# Nanobody variants against a Zobellia lipocalin-like protein

The target was a lipocalin-like domain-containing protein from Zobellia. Its site covered several β-strands and adjoining loops, including both ends of the chain.

Target sequence: MTFGGTISANVLNDGVEKGNVVKPSESELLGSWEYSAENAPDKYKLGALSIFQENGENNVFVQLDEREILGEKVNLVGNTINFEVTLEGIAFTVKLTAKGEALTGTYTSADGTFEIKGARVKIM

Starting nanobody (VHH): EVQLVESGGGLVQPGRSLTLSCAASGFIVRGSNMGWYRQAPGKQRELVAAILPGEIWYADSVKGRFTISRDNAKNSIYLQMNSLRPEDTALYYCAALRLVGSTLYWGQGTQVTVSS

In silico complex, binder last:
Amino acid sequence: MTFGGTISANVLNDGVEKGNVVKPSESELLGSWEYSAENAPDKYKLGALSIFQENGENNVFVQLDEREILGEKVNLVGNTINFEVTLEGIAFTVKLTAKGEALTGTYTSADGTFEIKGARVKIM
Amino acid sequence: EVQLVESGGGLVQPGRSLTLSCAASGFIVRGSNMGWYRQAPGKQRELVAAILPGEIWYADSVKGRFTISRDNAKNSIYLQMNSLRPEDTALYYCAALRLVGSTLYWGQGTQVTVSS
Repeated sequence: MTFGGTISANVLNDGVEKGNVVKPSESELLGSWEYSAENAPDKYKLGALSIFQENGENNVFVQLDEREILGEKVNLVGNTINFEVTLEGIAFTVKLTAKGEALTGTYTSADGTFEIKGARVKIM
Repeated sequence: EVQLVESGGGLVQPGRSLTLSCAASGFIVRGSNMGWYRQAPGKQRELVAAILPGEIWYADSVKGRFTISRDNAKNSIYLQMNSLRPEDTALYYCAALRLVGSTLYWGQGTQVTVSS
């Protein structure tokens, strides 16, 4: 048994409307993402993001290794989001841009600035 | 430790309503990928409703009758089931998908029986 299908990635083109989706999101950024930062330290190389609206506010939830971190100072304009996270006392500034199913951007800490690339998570 | 605990099942007459609750611990429901599955006797477990960042999904058989929702303060999700039918009779499970590791967690289930 599977947990849902990816509805946003399965655009139907012929007579079969599986319109079980209650309105698609207004921003390409909203949703779940897997990301990688190829040149970052190993502990920051892979993670996941949830970007969502709650009470009209934009929020980011980061899952990195065993950690779950709520982003702070979230600013979403168009398809670009800026936010901050603090992990083990280390501050990270993150800027990400969505284009379709792709996510690109950077994070910056005292250790430097690292590129981020990501893809939208399909719910199976 | 991730735990999901369902409640709110019961025996009801056709046309009535029930609200199922799923209390989560060991992770934060806010922004998580969660849903409700059901399994009728002798049938495969099927997804009924899902709540994802930026979208909600319903199976055709329940669309317009069931509503999934999230309460971050109680770290819980709910399934409001209206206009219940005998074919909605099933064991209902709460499920959560943890993205890193693609791990699917299940509750114990709560029985819903719709009968005259």

All structures and outcomes here came from computational prediction, and none was measured experimentally. Each variant was made from the template, the best design at that point, and compared with it. Numbering runs sequentially along each chain and follows no antibody scheme.

## CDR3 and CDR2 side chains

A95I changed a CDR3 alanine that only grazed target F3. The variant ranked about the same, and the edit was not kept. The pose shifted, leaving I95 without a lasting contact, while binder R30 reached target F61 and binder L97 reached target I123.

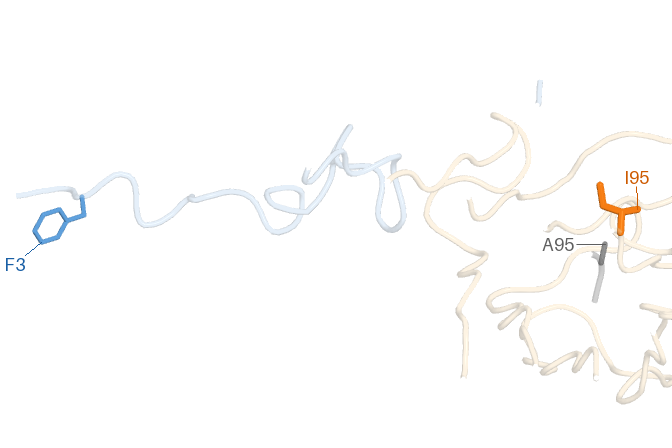
A95I beside target F3, with the old side chain in gray, the new one in orange and target residues in blue. These views use one predicted model apiece and draw its polar contacts as dashes; the text goes by what most predictions agree on, which may be fewer bonds.

In CDR2, I56W replaced an isoleucine that had no consistent partner on the target. It ranked level with the template, which stayed in place. In a shifted pose, the tryptophan lay against target G19 and V21, and other contacts formed elsewhere. Extra contacts alone evidently did not ensure better predicted binding.

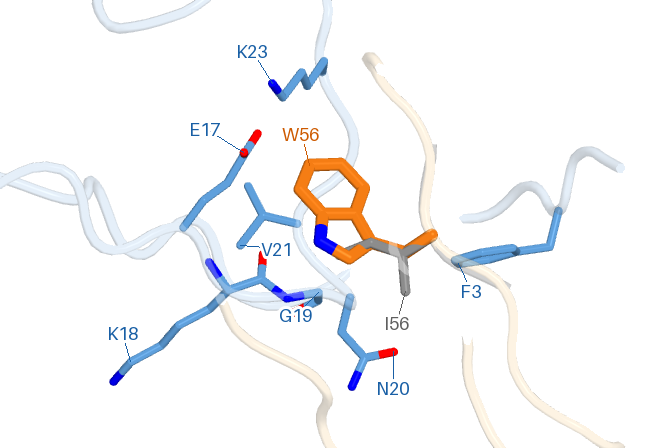
I56W near target G19 and V21, with the old binder laid onto the new pose.

R98T removed a CDR3 arginine that rested against target E68 and formed a salt bridge with it. This variant ranked worse and was dropped. It could not be placed reliably on the target, possibly because a short, neutral threonine could not replace the charge pair.

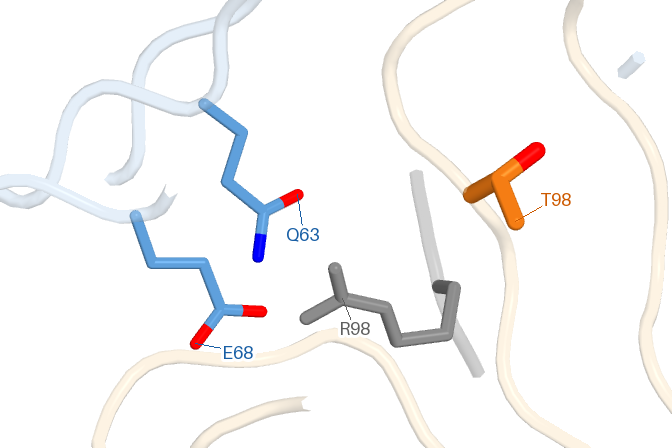
R98T with target Q63 and E68.

## Around target S50, F3 and I123

G31K put a lysine in CDR1, where the glycine backbone had hydrogen-bonded to target S50. It ranked worse than the template, and its position on the target was uncertain. A backbone lying this close to the target may have left little room for a long side chain.

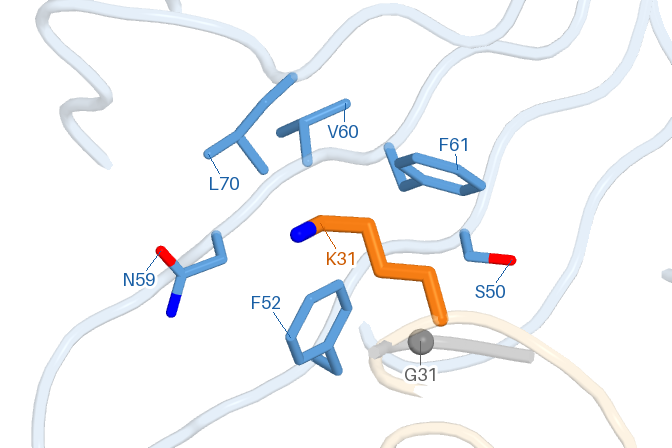
G31K near target S50, F52 and F61, with the variant laid onto the earlier design's pose.

L104I altered a CDR3 leucine that sat against target F3. The ranking was essentially unchanged, and leucine stayed. I104 held no regular contact, the pose moved, and binder L99 lost target V121, suggesting that neither lost contact was essential.

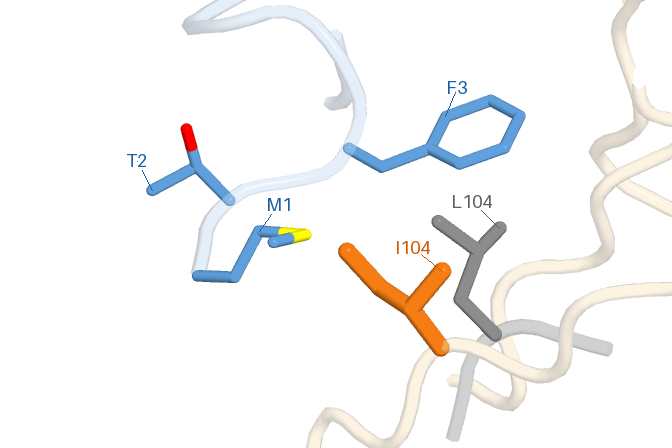
L104I with target M1, T2 and F3.

L52G removed the CDR2 side chain that leaned on target I123. The variant ranked better and became the template. G52 only brushed I123, but the pose shifted so that binder E55 met I123 and framework L47 met target M124. Losing the leucine's bulk may have let its neighbours settle against the target's C-terminal end.

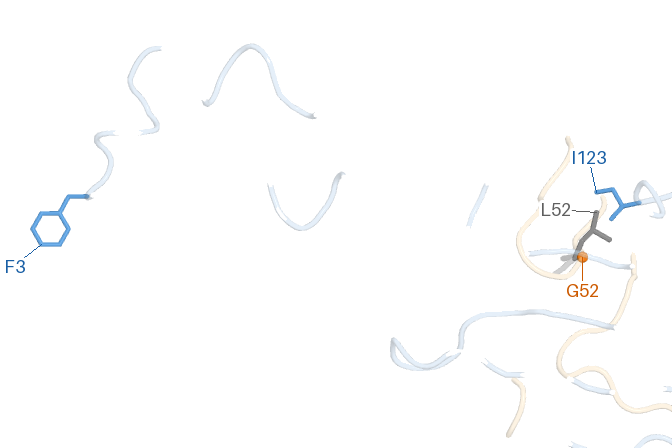
L52G with target F3 and I123.

## CDR1 and CDR2 at the strands and C-terminus

P53L replaced the CDR2 proline lying against target G31 and S50. It ranked far worse, and no dependable pose emerged. Proline restricts the backbone, so its ring may have held the loop in a shape suited to these strands.

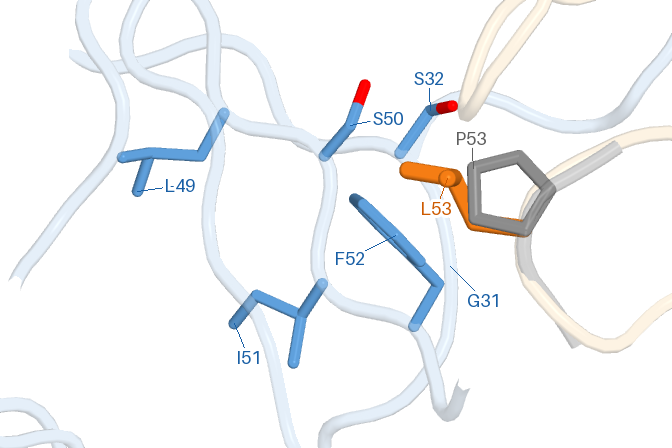
P53L near target G31, S50 and F52, with the variant laid onto the earlier design's pose.

R30I changed a CDR1 arginine that touched target F52, E54 and F61 and made a salt bridge to E54. The result ranked worse. Isoleucine retained only F52. Arginine probably suited this patch because its long chain could lie along aromatic rings while its charged tip paired with the glutamate.

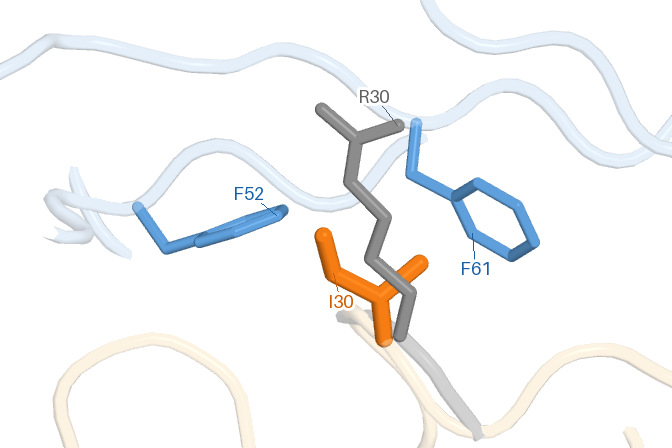
R30I with target F52 and F61, the old binder laid onto the new pose.

P53Y put an aromatic side chain where the proline met target G31 and S50. This variant ranked worse. Tyrosine contacted target G31, S32 and F52 in a shifted pose. Binder S102 gained a hydrogen bond to target E34, while binder N33 lost its bond to target S32, so accommodating the ring may have disturbed the surrounding fit.

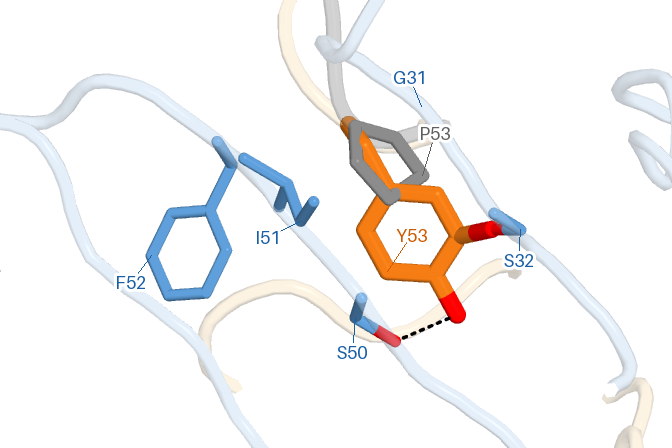
P53Y with target G31, S32, S50 and F52.

E55M exchanged the CDR2 glutamate resting on target I123 for methionine, and ranked worse. M55 still touched I123, but the pose moved and binder A50 lost its own contact there. A more hydrophobic partner for I123 brought no advantage, although the contacts did not settle why.

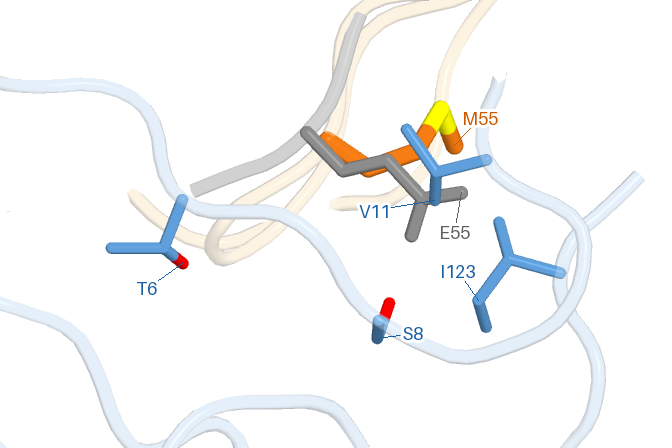
E55M near target V11 and I123, with the old binder laid onto the new pose.

With P53K, a flexible, charged residue replaced the proline facing target G31 and S50. The variant ranked far worse and had no well-defined placement. Loss of loop rigidity, perhaps compounded by burying a charge, was a plausible cause.

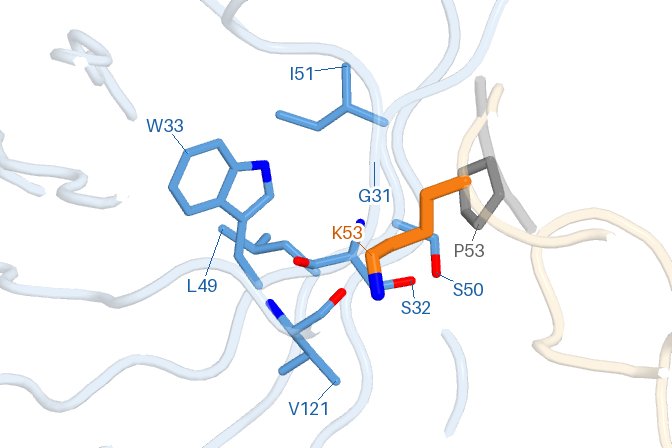
P53K near target G31, S32 and S50, with the variant laid onto the earlier design's pose.

P53T set a small polar residue at the same contact with target G31 and S50. It ranked worse, so proline remained. Threonine kept both contacts, added target F52 and hydrogen-bonded to target G31 and S32. That these additions did not compensate pointed to proline's shape and rigidity as the useful features.

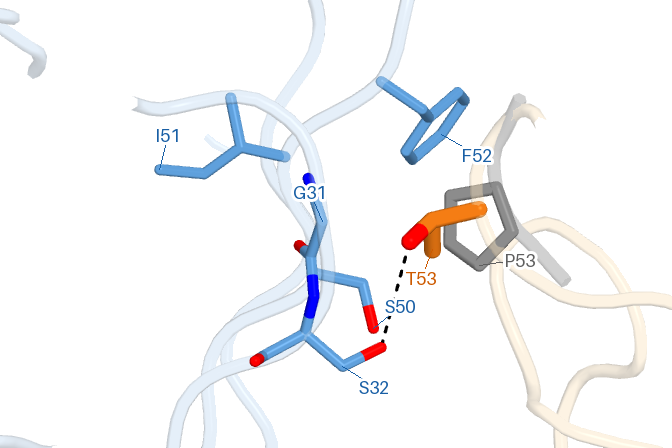
P53T with target G31, S32, S50 and F52, the old binder laid onto the new pose.

## CDR2 and the neighbouring nanobody face

W57V shrank a CDR2 tryptophan that had no persistent target contact in this template. The two ranked about equally, and tryptophan was retained. Valine skimmed target I123 as the pose shifted. Binder I51 met target E17, binder R70 formed a salt bridge with it, and binder I56 reached target G19, all without a net predicted benefit.

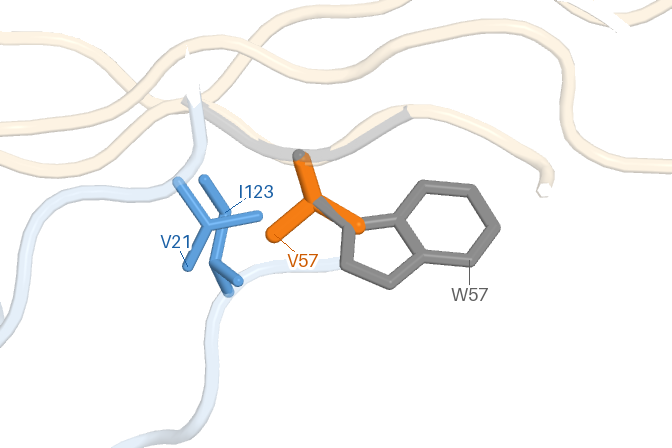
W57V with target V21 and I123, the old binder laid onto the new pose.

E55Y replaced the glutamate beside target I123 with tyrosine. It ranked on a par with the template and was not carried forward. Y55 touched target I7 and I123, and gains elsewhere included a salt bridge from binder R70 to target E54. Binder A50 lost I123, as it had with methionine, so neither that loss nor the missing charge alone explained the E55M result.

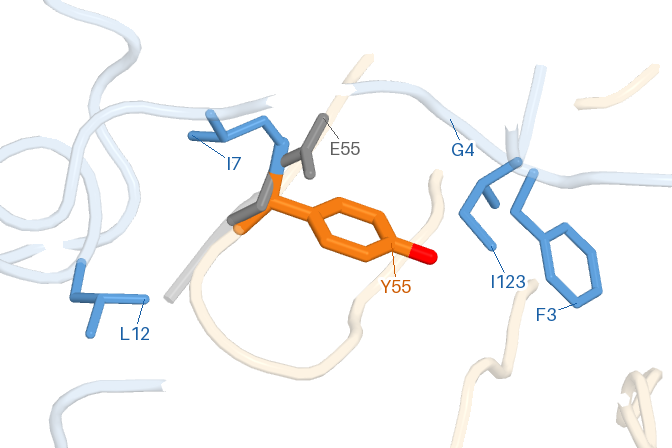
E55Y near target I7 and I123, with the old binder laid onto the new pose.

G35A added a methyl group at the end of CDR1, where glycine had made no stable contact. It ranked better and joined L52G in the template. The alanine only just reached target L12, but the pose changed. Binder Y37 hydrogen-bonded to the L12 backbone, binder N33 met target I123, and binder E46 met target E17. Binder L47, A50 and P53 lost contacts with target M124, I123 and S50, respectively. The benefit was probably indirect, perhaps from a steadier nanobody strand or the new seating.

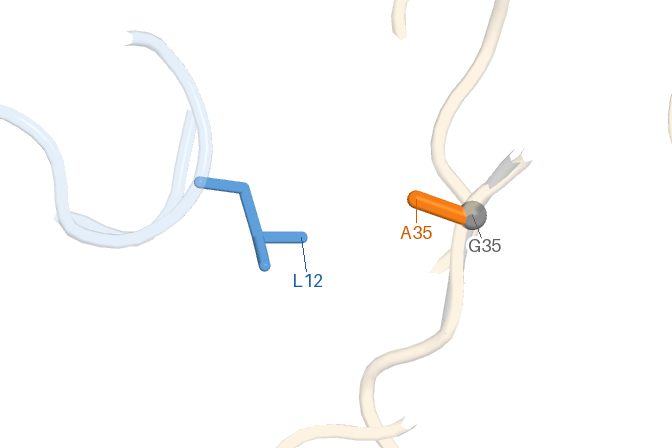
G35A with target L12, the old binder laid onto the new pose.

A59Y enlarged a CDR2 alanine in light contact with target E17, K18 and G19. The variant ranked much the same, leaving the template unchanged. Tyrosine lay against target K18 while binder I28 lost target F61, and the two changes may have offset each other.

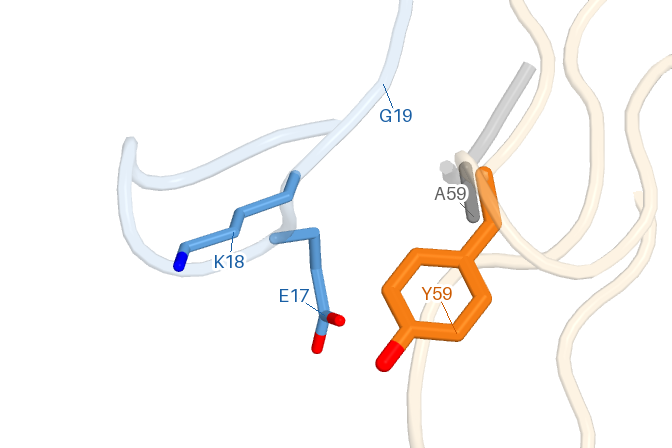
A59Y with target E17, K18 and G19.

G54A changed a CDR2 glycine at the fringe of target K23, P24, L30 and G31. This variant ranked better, and the edit was kept. Alanine nestled against target L30, its methyl group probably turning a loose approach into a small hydrophobic contact.

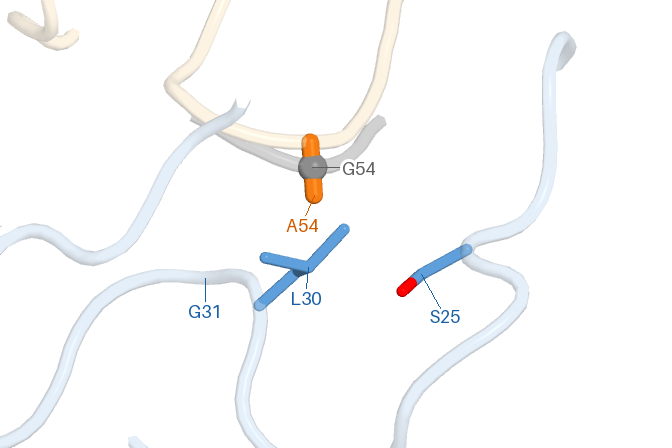
G54A with target S25, L30 and G31.

A50L lengthened a CDR2 alanine that now sat against target M124. It ranked worse and was set aside. Leucine contacted target L12 and I123 instead. Binder L47 moved from target L12 and N13 to M124, and binder D60 lost its backbone hydrogen bond with target K18. The larger side chain seemed to displace its neighbours from useful positions.

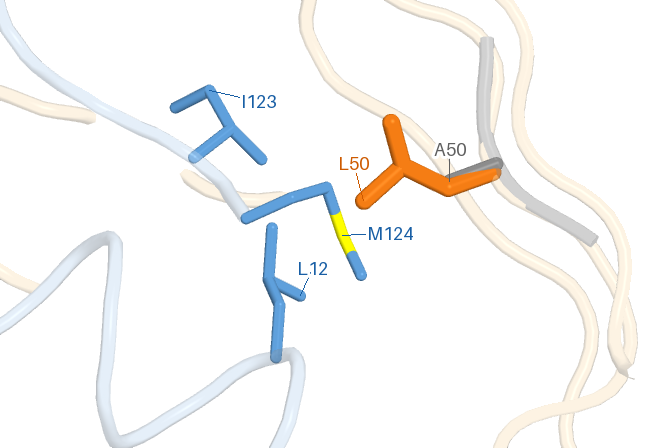
A50L with target L12, I123 and M124.

## The whole interface

The best design carried G35A/L52G/G54A and ranked far better than the start, with a confidently predicted interface.

Final sequence: EVQLVESGGGLVQPGRSLTLSCAASGFIVRGSNMAWYRQAPGKQRELVAAIGPAEIWYADSVKGRFTISRDNAKNSIYLQMNSLRPEDTALYYCAALRLVGSTLYWGQGTQVTVSS

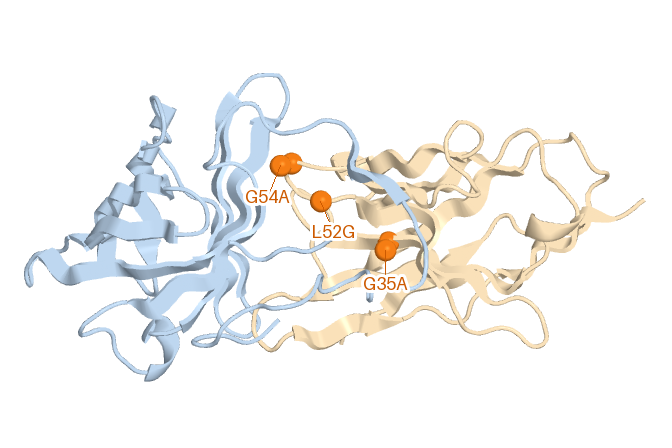
The whole final complex, with the target in pale blue, the binder in pale orange and side chains that differ from the start as orange spheres.

On the target's strands, the predictions favored arginine at binder position 30, spanning target F52, F61 and L70 and pairing with E54. They also favored glycine at binder position 31, bonded through its backbone to target S50, and proline at 53, against target G31. In CDR3, the nonpolar L97, L99 and V100 covered target residues including L12, A48 and G47. Arginine was preferred to threonine at 98 in the starting design, although its salt bridge was absent from the final interface.

Binder I56, Y58 and D60 made backbone hydrogen bonds with target V22, N20 and K18. Binder W57 lay broadly across that stretch, so its earlier tolerance of valine may not apply to the final pose.

Elsewhere, the predictions favored small binder residues: glycine at 52 and alanine at 35, 50 and 54, with A50 facing target M124 and A54 facing target L30. They disfavored leucine at binder positions 50 and 52, lysine at 31, methionine at 55, isoleucine at 30 and every tested replacement of P53.